The target is the fluoroacetyl-CoA-specific thioesterase-like domain-containing protein from Eremococcus coleocola.

Target sequence: MKEIEKEFQVTPELSAAKMGSGQLEVLATPALIAMMENTAQDLLNGVLEAGQSSVGTQIQCNHLIASAIGSSIIVKARLIKEDQRFYSFELEAFDGENMIAKGSHQRAIINVEKFMAHL

Starting nanobody binder, numbered sequentially: QVQLVESGGGLVQAGDSLRLSCAASGRTEFTDFMAWFRQAPGKEREFVAAIDVKTGNTYYADSVRGRFTISKDNAKNTVNLRMNSLKSEDTAIYYCAAISMSAALSPSGGGPTVYWGQGTQVTVSS

Predicted structure:
Amino acid sequence: MKEIEKEFQVTPELSAAKMGSGQLEVLATPALIAMMENTAQDLLNGVLEAGQSSVGTQIQCNHLIASAIGSSIIVKARLIKEDQRFYSFELEAFDGENMIAKGSHQRAIINVEKFMAHL
Amino acid sequence: QVQLVESGGGLVQAGDSLRLSCAASGRTEFTDFMAWFRQAPGKEREFVAAIDVKTGNTYYADSVRGRFTISKDNAKNTVNLRMNSLKSEDTAIYYCAAISMSAALSPSGGGPTVYWGQGTQVTVSS
Repeated sequence: MKEIEKEFQVTPELSAAKMGSGQLEVLATPALIAMMENTAQDLLNGVLEAGQSSVGTQIQCNHLIASAIGSSIIVKARLIKEDQRFYSFELEAFDGENMIAKGSHQRAIINVEKFMAHL
Repeated sequence: QVQLVESGGGLVQAGDSLRLSCAASGRTEFTDFMAWFRQAPGKEREFVAAIDVKTGNTYYADSVRGRFTISKDNAKNTVNLRMNSLKSEDTAIYYCAAISMSAALSPSGGGPTVYWGQGTQVTVSS
């Protein structure tokens, strides 16, 4: 399983105005980046062992086109590299047929119980 | 932000059962785990139980395994902790936590980010 696609709705809570990243009622860049990361996380979850999860260690995004509240965003994530416990992804986001963002992301594998014990 | 409100704490006797609830609101769609932690007087906060909100997988500290059960109502964004066979050493303030493993929502650009509730007191008398 090398790629996955997920759909997200742009709710009012994800606007730039509500998230403090701008004043417009459009999809906030941090929210879009979170959608993109969530999609990569889901792709990785399909290959993790029991008791494992992952944490994002780097994310980069070019947010090219604004989206209105109420829009449906399609995010595509593709696994491009595995290096021990590190996994690298390419990310794309679409509003309709328009690519609105492109980026890259890295995640590290963790053991959930050990992680929770040290919070 | 994610807001968490705990309920269900109280005074009970050893051997009793109690159910805690935590209602989550706000930007909850990026939460990866819901969890319960507890803090007894003079002690550090310790992990109790967690649930992966997507898979439903559960995780428990050894001290509560077999006695406590964490569950989630996905439709209501609530997480519950059913506590059976309570002991005096279970006396603590119980905190709900929402945990994101996302880099995107972290102030530092990496995870994790933890949102905490206000806590609810559980007192187990012998």

All structures and binding effects here are computed, so experiments might show something different.

Could mutating the binder's tyrosine 59 to tryptophan, methionine 101 to aspartate and alanine 103 to valine tighten its hold? No, the predicted hold is looser, and the starting design remains the parent sequence. In CDR2, Trp59 loses contact with target Glu113. In CDR3, Val103 adds target Gly56, while Asp101 trades packing against target Phe115 for a salt bridge to Arg107. The charge pair may be a poor substitute for hydrophobic contact, though no single mutation can be blamed.

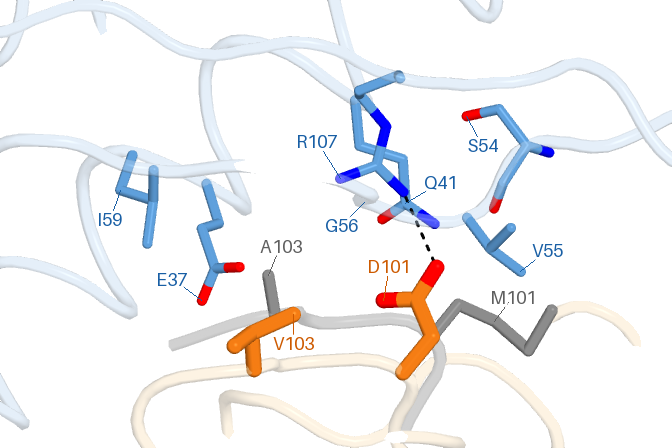
Methionine 101 to aspartate and alanine 103 to valine near target Glu37, Val55 and Arg107, with old side chains gray, new ones orange and target residues blue. The close-ups each come from a single predicted structure, whose polar contacts are dashed; a bond that most other predictions lack is treated as absent in the text.

Is it true that threonine 31 to isoleucine would favor binding? It is: predicted binding improves, and the variant becomes the parent sequence. Neither side chain at this CDR1 position keeps a lasting contact with the target, so the contacts do not explain the gain.

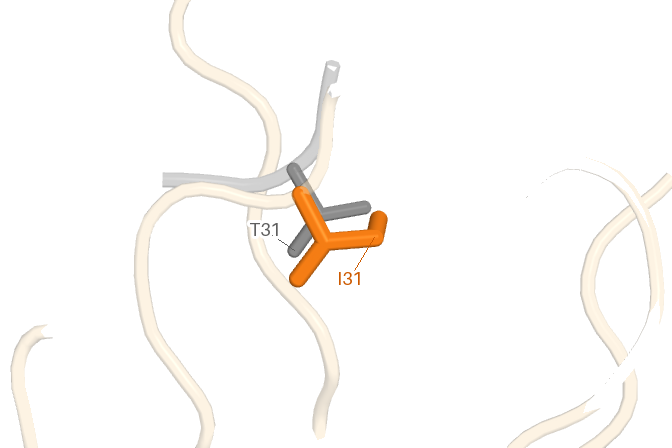
Threonine 31 to isoleucine, with no target residue close enough to draw.

Does binding drop with phenylalanine 30 to tyrosine and isoleucine 99 to valine? No, it is predicted to climb, and both mutations are kept. In CDR1, Tyr30 retains target Ala34 but loses Met35 and Asn38, while the shorter Val99 in CDR3 loses target Phe115. However, binder Met101 gains packing against target Ser54 and a backbone hydrogen bond with Gly56, so CDR3 may be settling more comfortably.

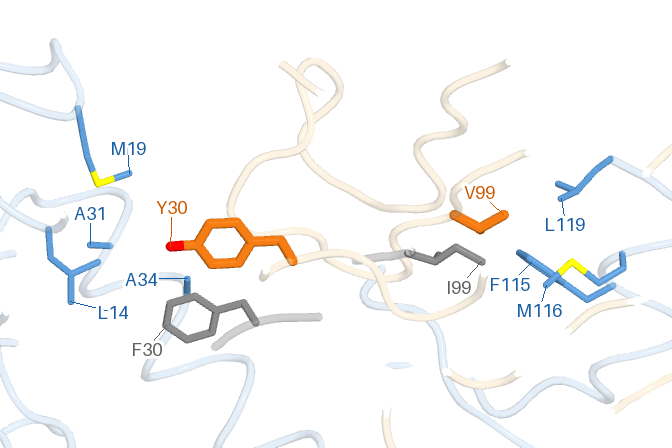
Phenylalanine 30 to tyrosine and isoleucine 99 to valine, with target Ala34, Phe115, Met116 and Leu119.

What does serine 102 to isoleucine do to binding? It greatly impairs predicted binding, so the parent sequence stands. This CDR3 serine forms a hydrogen bond to target Glu37, which isoleucine's side chain cannot make, and the replacement finds no steady partner. The binder also shifts on the target, with its Tyr30 and Ala50 losing contacts.

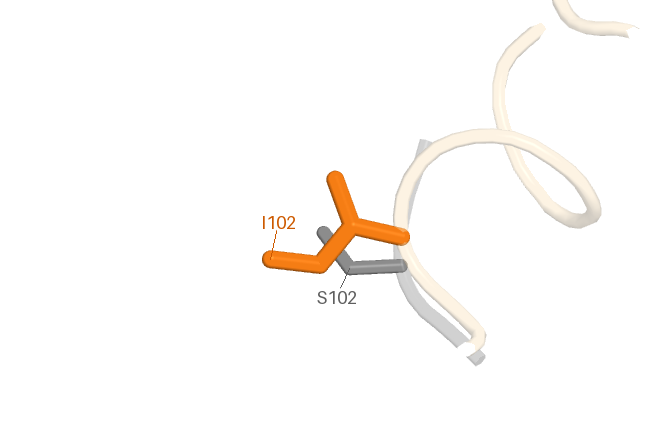
Serine 102 to isoleucine, with the parent binder laid onto the variant's pose.

Could glycine 111 to tryptophan give a tighter hold? No, the modelled hold is far looser, and glycine stays. Trp111 in CDR3 lies against target Val55 and Phe115, but binder positions 111 and 101 both lose their backbone hydrogen bonds to target Gly56. The bulky ring probably keeps the loop from approaching this strand closely.

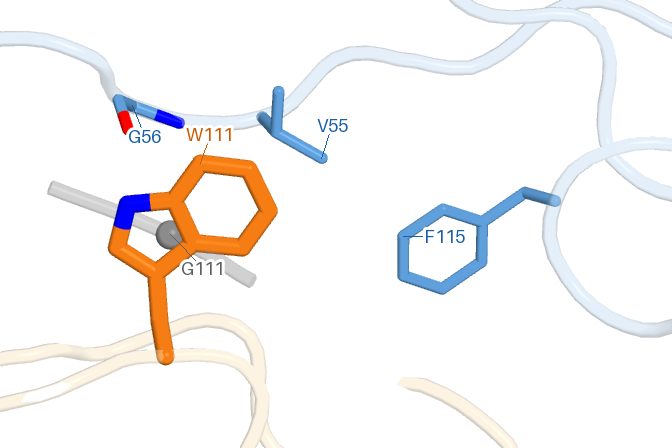
Glycine 111 to tryptophan beside target Val55, Gly56 and Phe115.

True or false: would combining serine 102 to isoleucine, glycine 110 to phenylalanine and threonine 113 to tyrosine favor binding? True, according to the prediction, and all three enter the parent sequence. Ile102 now rests along a target helix, touching Ala34, Glu37, Asn38 and Gln41; even polar residues offer carbon atoms to pack against. Binder Met101 swaps its backbone bond with target Gly56 for one with Arg107. Binder Phe110 and Tyr113 have no stable target contacts, so one or both may reshape CDR3 to accommodate the isoleucine.

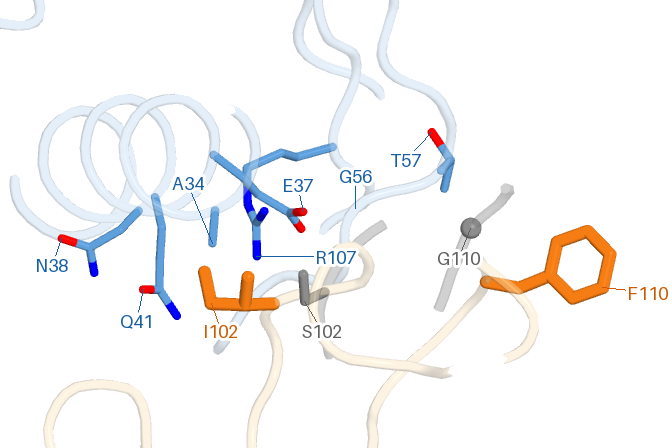
Serine 102 to isoleucine and glycine 110 to phenylalanine, with target Ala34, Glu37, Asn38, Gln41 and Gly56.

Does binding fall with tyrosine 30 to leucine and phenylalanine 33 to histidine? Yes, predicted binding falls steeply, and neither is kept. In the parent's CDR1, Tyr30 touches target Ala34 and Asn38, and Phe33 covers target Ser53, Val112 and Met116. Histidine may be too polar for that largely hydrophobic patch, but the variant cannot be placed reliably enough to check.

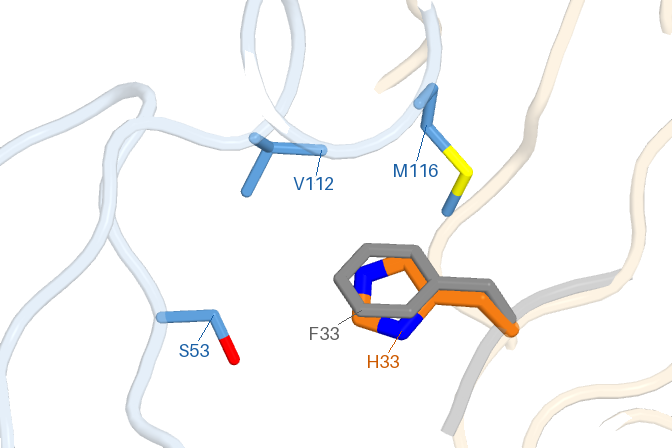
Phenylalanine 33 to histidine, overlaid on the parent's pose near target Ser53, Val112 and Met116.

What does tyrosine 30 to leucine do alone? It impairs predicted binding, so tyrosine remains. Leu30 keeps target Asn38 but loses Ala34, suggesting that a ring spans this helix better. The loss is smaller than in the previous step, which implies that binder His33 added harm there.

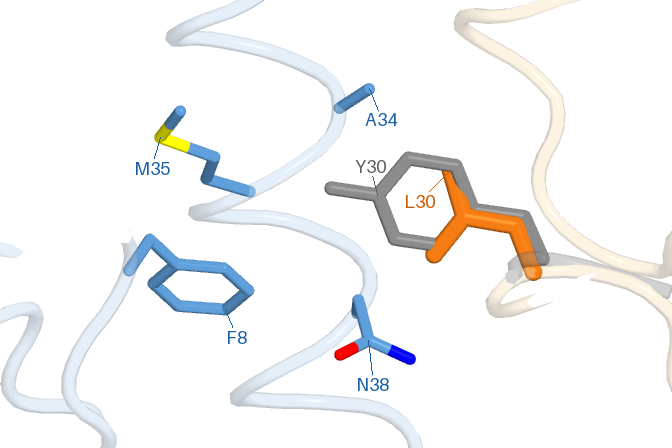
Tyrosine 30 to leucine beside target Phe8, Ala34, Met35 and Asn38.

Could returning isoleucine 102 to serine tighten the hold? No, the computed hold is much looser, and isoleucine stays. Serine recovers its hydrogen bond to target Glu37 but gives up the broad packing along the helix. This step isolates the value of binder Ile102: the residue that hurt before positions 110 and 113 changed is now strongly preferred.

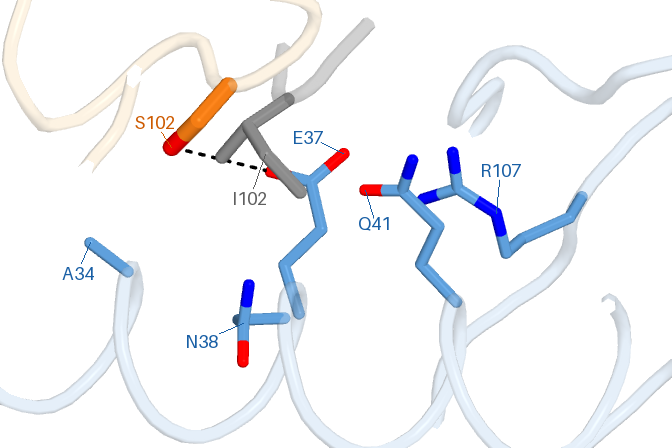
Isoleucine 102 to serine near target Ala34, Glu37, Asn38 and Gln41.

Is it true that phenylalanine 33 to arginine with proline 112 to leucine would favor binding? No, the pair is predicted to disfavor it strongly and is discarded. With no trustworthy pose, the cause is uncertain. Arginine brings charge toward target Val112 and Met116, while leucine replaces a rigid CDR3 proline that sat against target Val55 and Phe115.

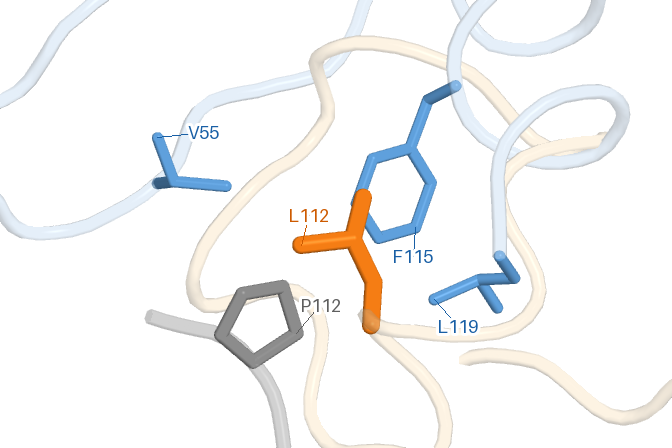
Proline 112 to leucine, overlaid on the parent's pose near target Val55, Phe115 and Leu119.

Does binding drop with arginine 27 to isoleucine, phenylalanine 33 to tyrosine and isoleucine 102 to valine? Yes, it drops in the prediction, leaving the parent sequence unchanged. In CDR1, Ile27 packs against target Glu13, which arginine only grazed, and Tyr33 hydrogen-bonds to target Ser53. But Val102 no longer reaches target Gln41, and binder Met101 loses target Ser54 and Val55. These losses may outweigh the gains.

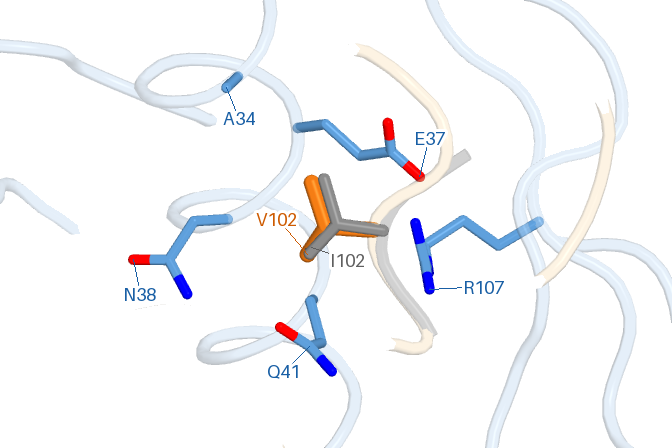
Isoleucine 102 to valine beside target Ala34, Glu37, Asn38 and Gln41.

How does alanine 104 to asparagine affect binding? It severely impairs predicted binding and is rejected. In CDR3, Ala104 nestles against target Ile33 and Ala34 while its backbone bonds to Glu37. A larger, polar side chain probably does not fit there, although the variant's placement is too uncertain to show it.

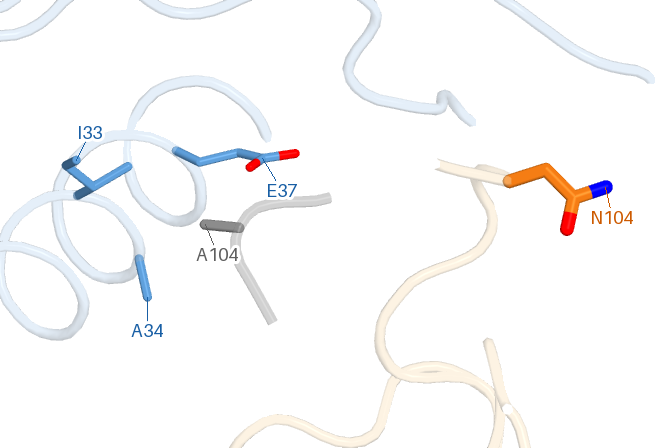
Alanine 104 to asparagine, overlaid on the parent's pose near target Ile33, Ala34 and Glu37.

Could valine 99 to glutamate and isoleucine 102 to asparagine strengthen the hold? No, the expected hold is far weaker, and neither carries forward. Val99 touched target Phe115 and Ile102 lined the target helix, so two hydrophobic contacts receive charged or polar replacements. Burying these is plausibly costly, but no dependable pose emerges and their effects cannot be separated.

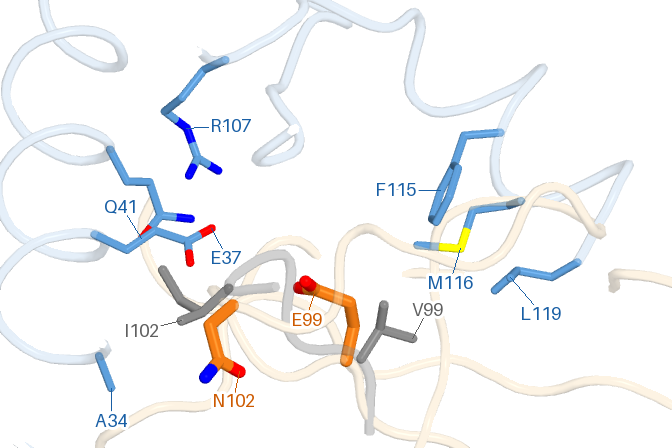
Valine 99 to glutamate and isoleucine 102 to asparagine, overlaid on the parent's pose near target Glu37, Gln41 and Phe115.

True or false: would aspartate 32 to asparagine with isoleucine 102 to valine favor binding? False; predicted binding is much weaker, and the parent sequence stands. Asn32 in CDR1 preserves the hydrogen bond to target Gln41, but Val102 loses target Ala34 and Gln41. As in the other Val102 variant, binder Met101 leaves target Ser54 and Val55. That casts suspicion on valine, though losing aspartate's charge may also matter.

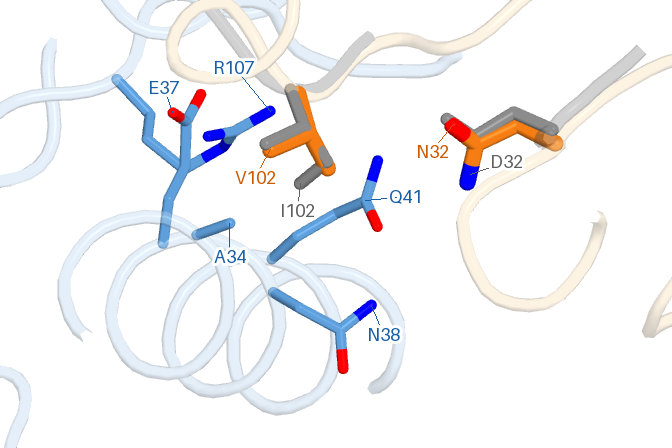
Aspartate 32 to asparagine and isoleucine 102 to valine, with target Ala34, Glu37, Asn38 and Gln41.

Does binding decline with tyrosine 30 to phenylalanine, methionine 101 to leucine and isoleucine 102 to serine? Yes, modelled binding declines sharply, and none is kept. Phe30 adds target Phe8, Leu14 and Met35, but branched Leu101 retains only target Phe115, losing Ser54, Val55, Ile110 and the bond to Arg107. Ser102 again trades helix packing for a hydrogen bond. That mutation was very costly alone, so leucine's share is unclear.

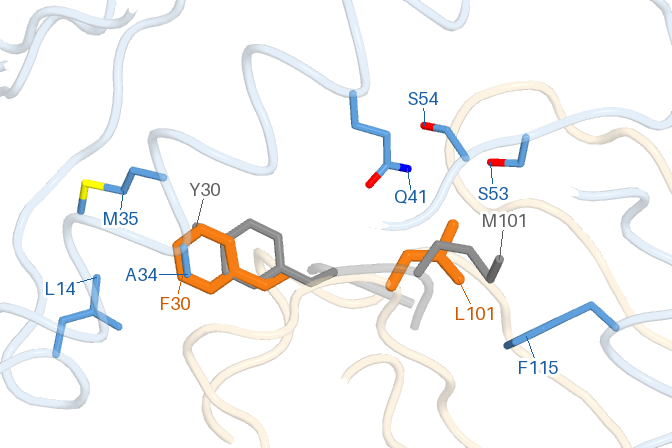
Tyrosine 30 to phenylalanine and methionine 101 to leucine, with target Leu14, Ala34, Met35, Ser54 and Phe115.

What does lysine 54 to arginine do to binding? It leaves predicted binding about the same, and lysine stays. This CDR2 position exchanges a salt bridge with target Asp42 for packing against Asn45, suggesting that the bridge is replaceable.

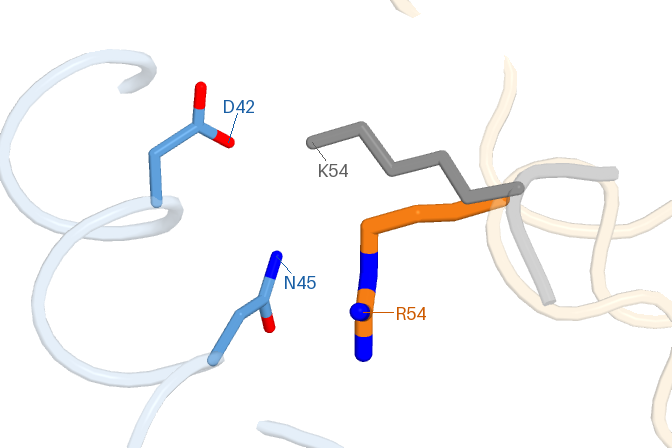
Lysine 54 to arginine near target Asp42 and Asn45.

The best design comes from the sixth step and is predicted to bind far better than the start. It carries Tyr30, Ile31, Val99, Ile102, Phe110 and Tyr113.

Final sequence: QVQLVESGGGLVQAGDSLRLSCAASGRTEYIDFMAWFRQAPGKEREFVAAIDVKTGNTYYADSVRGRFTISKDNAKNTVNLRMNSLKSEDTAIYYCAAVSMIAALSPSGFGPYVYWGQGTQVTVSS

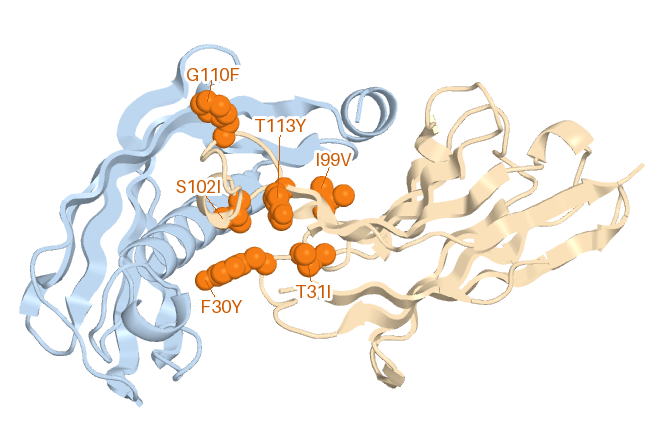
The final complex, with the target pale blue, the binder pale orange and side chains that differ from the start as orange spheres.

The predictions favor a binder that covers two target surfaces. Along the helix from target Ile33 to Gln41, they favor an aromatic ring at binder position 30, a small alanine at 104, and isoleucine at 102 when accompanied by Phe110 and Tyr113. Hydrogen bonds join binder Asp32 to target Gln41, and the backbones of binder Ala103 and Ala104 to target Glu37.

Over target Val55, Val112, Phe115, Met116 and Leu119, they favor hydrophobic side chains, including binder Phe33, Val99, Met101 and Pro112, with glycine left at 111. Bulk at binder positions 104 and 111 is best avoided, as is shortening Ile102 once it is seated. Histidine or arginine at 33 and acidic residues at 99 or 101 also look unfavorable, though these were only tried alongside other mutations.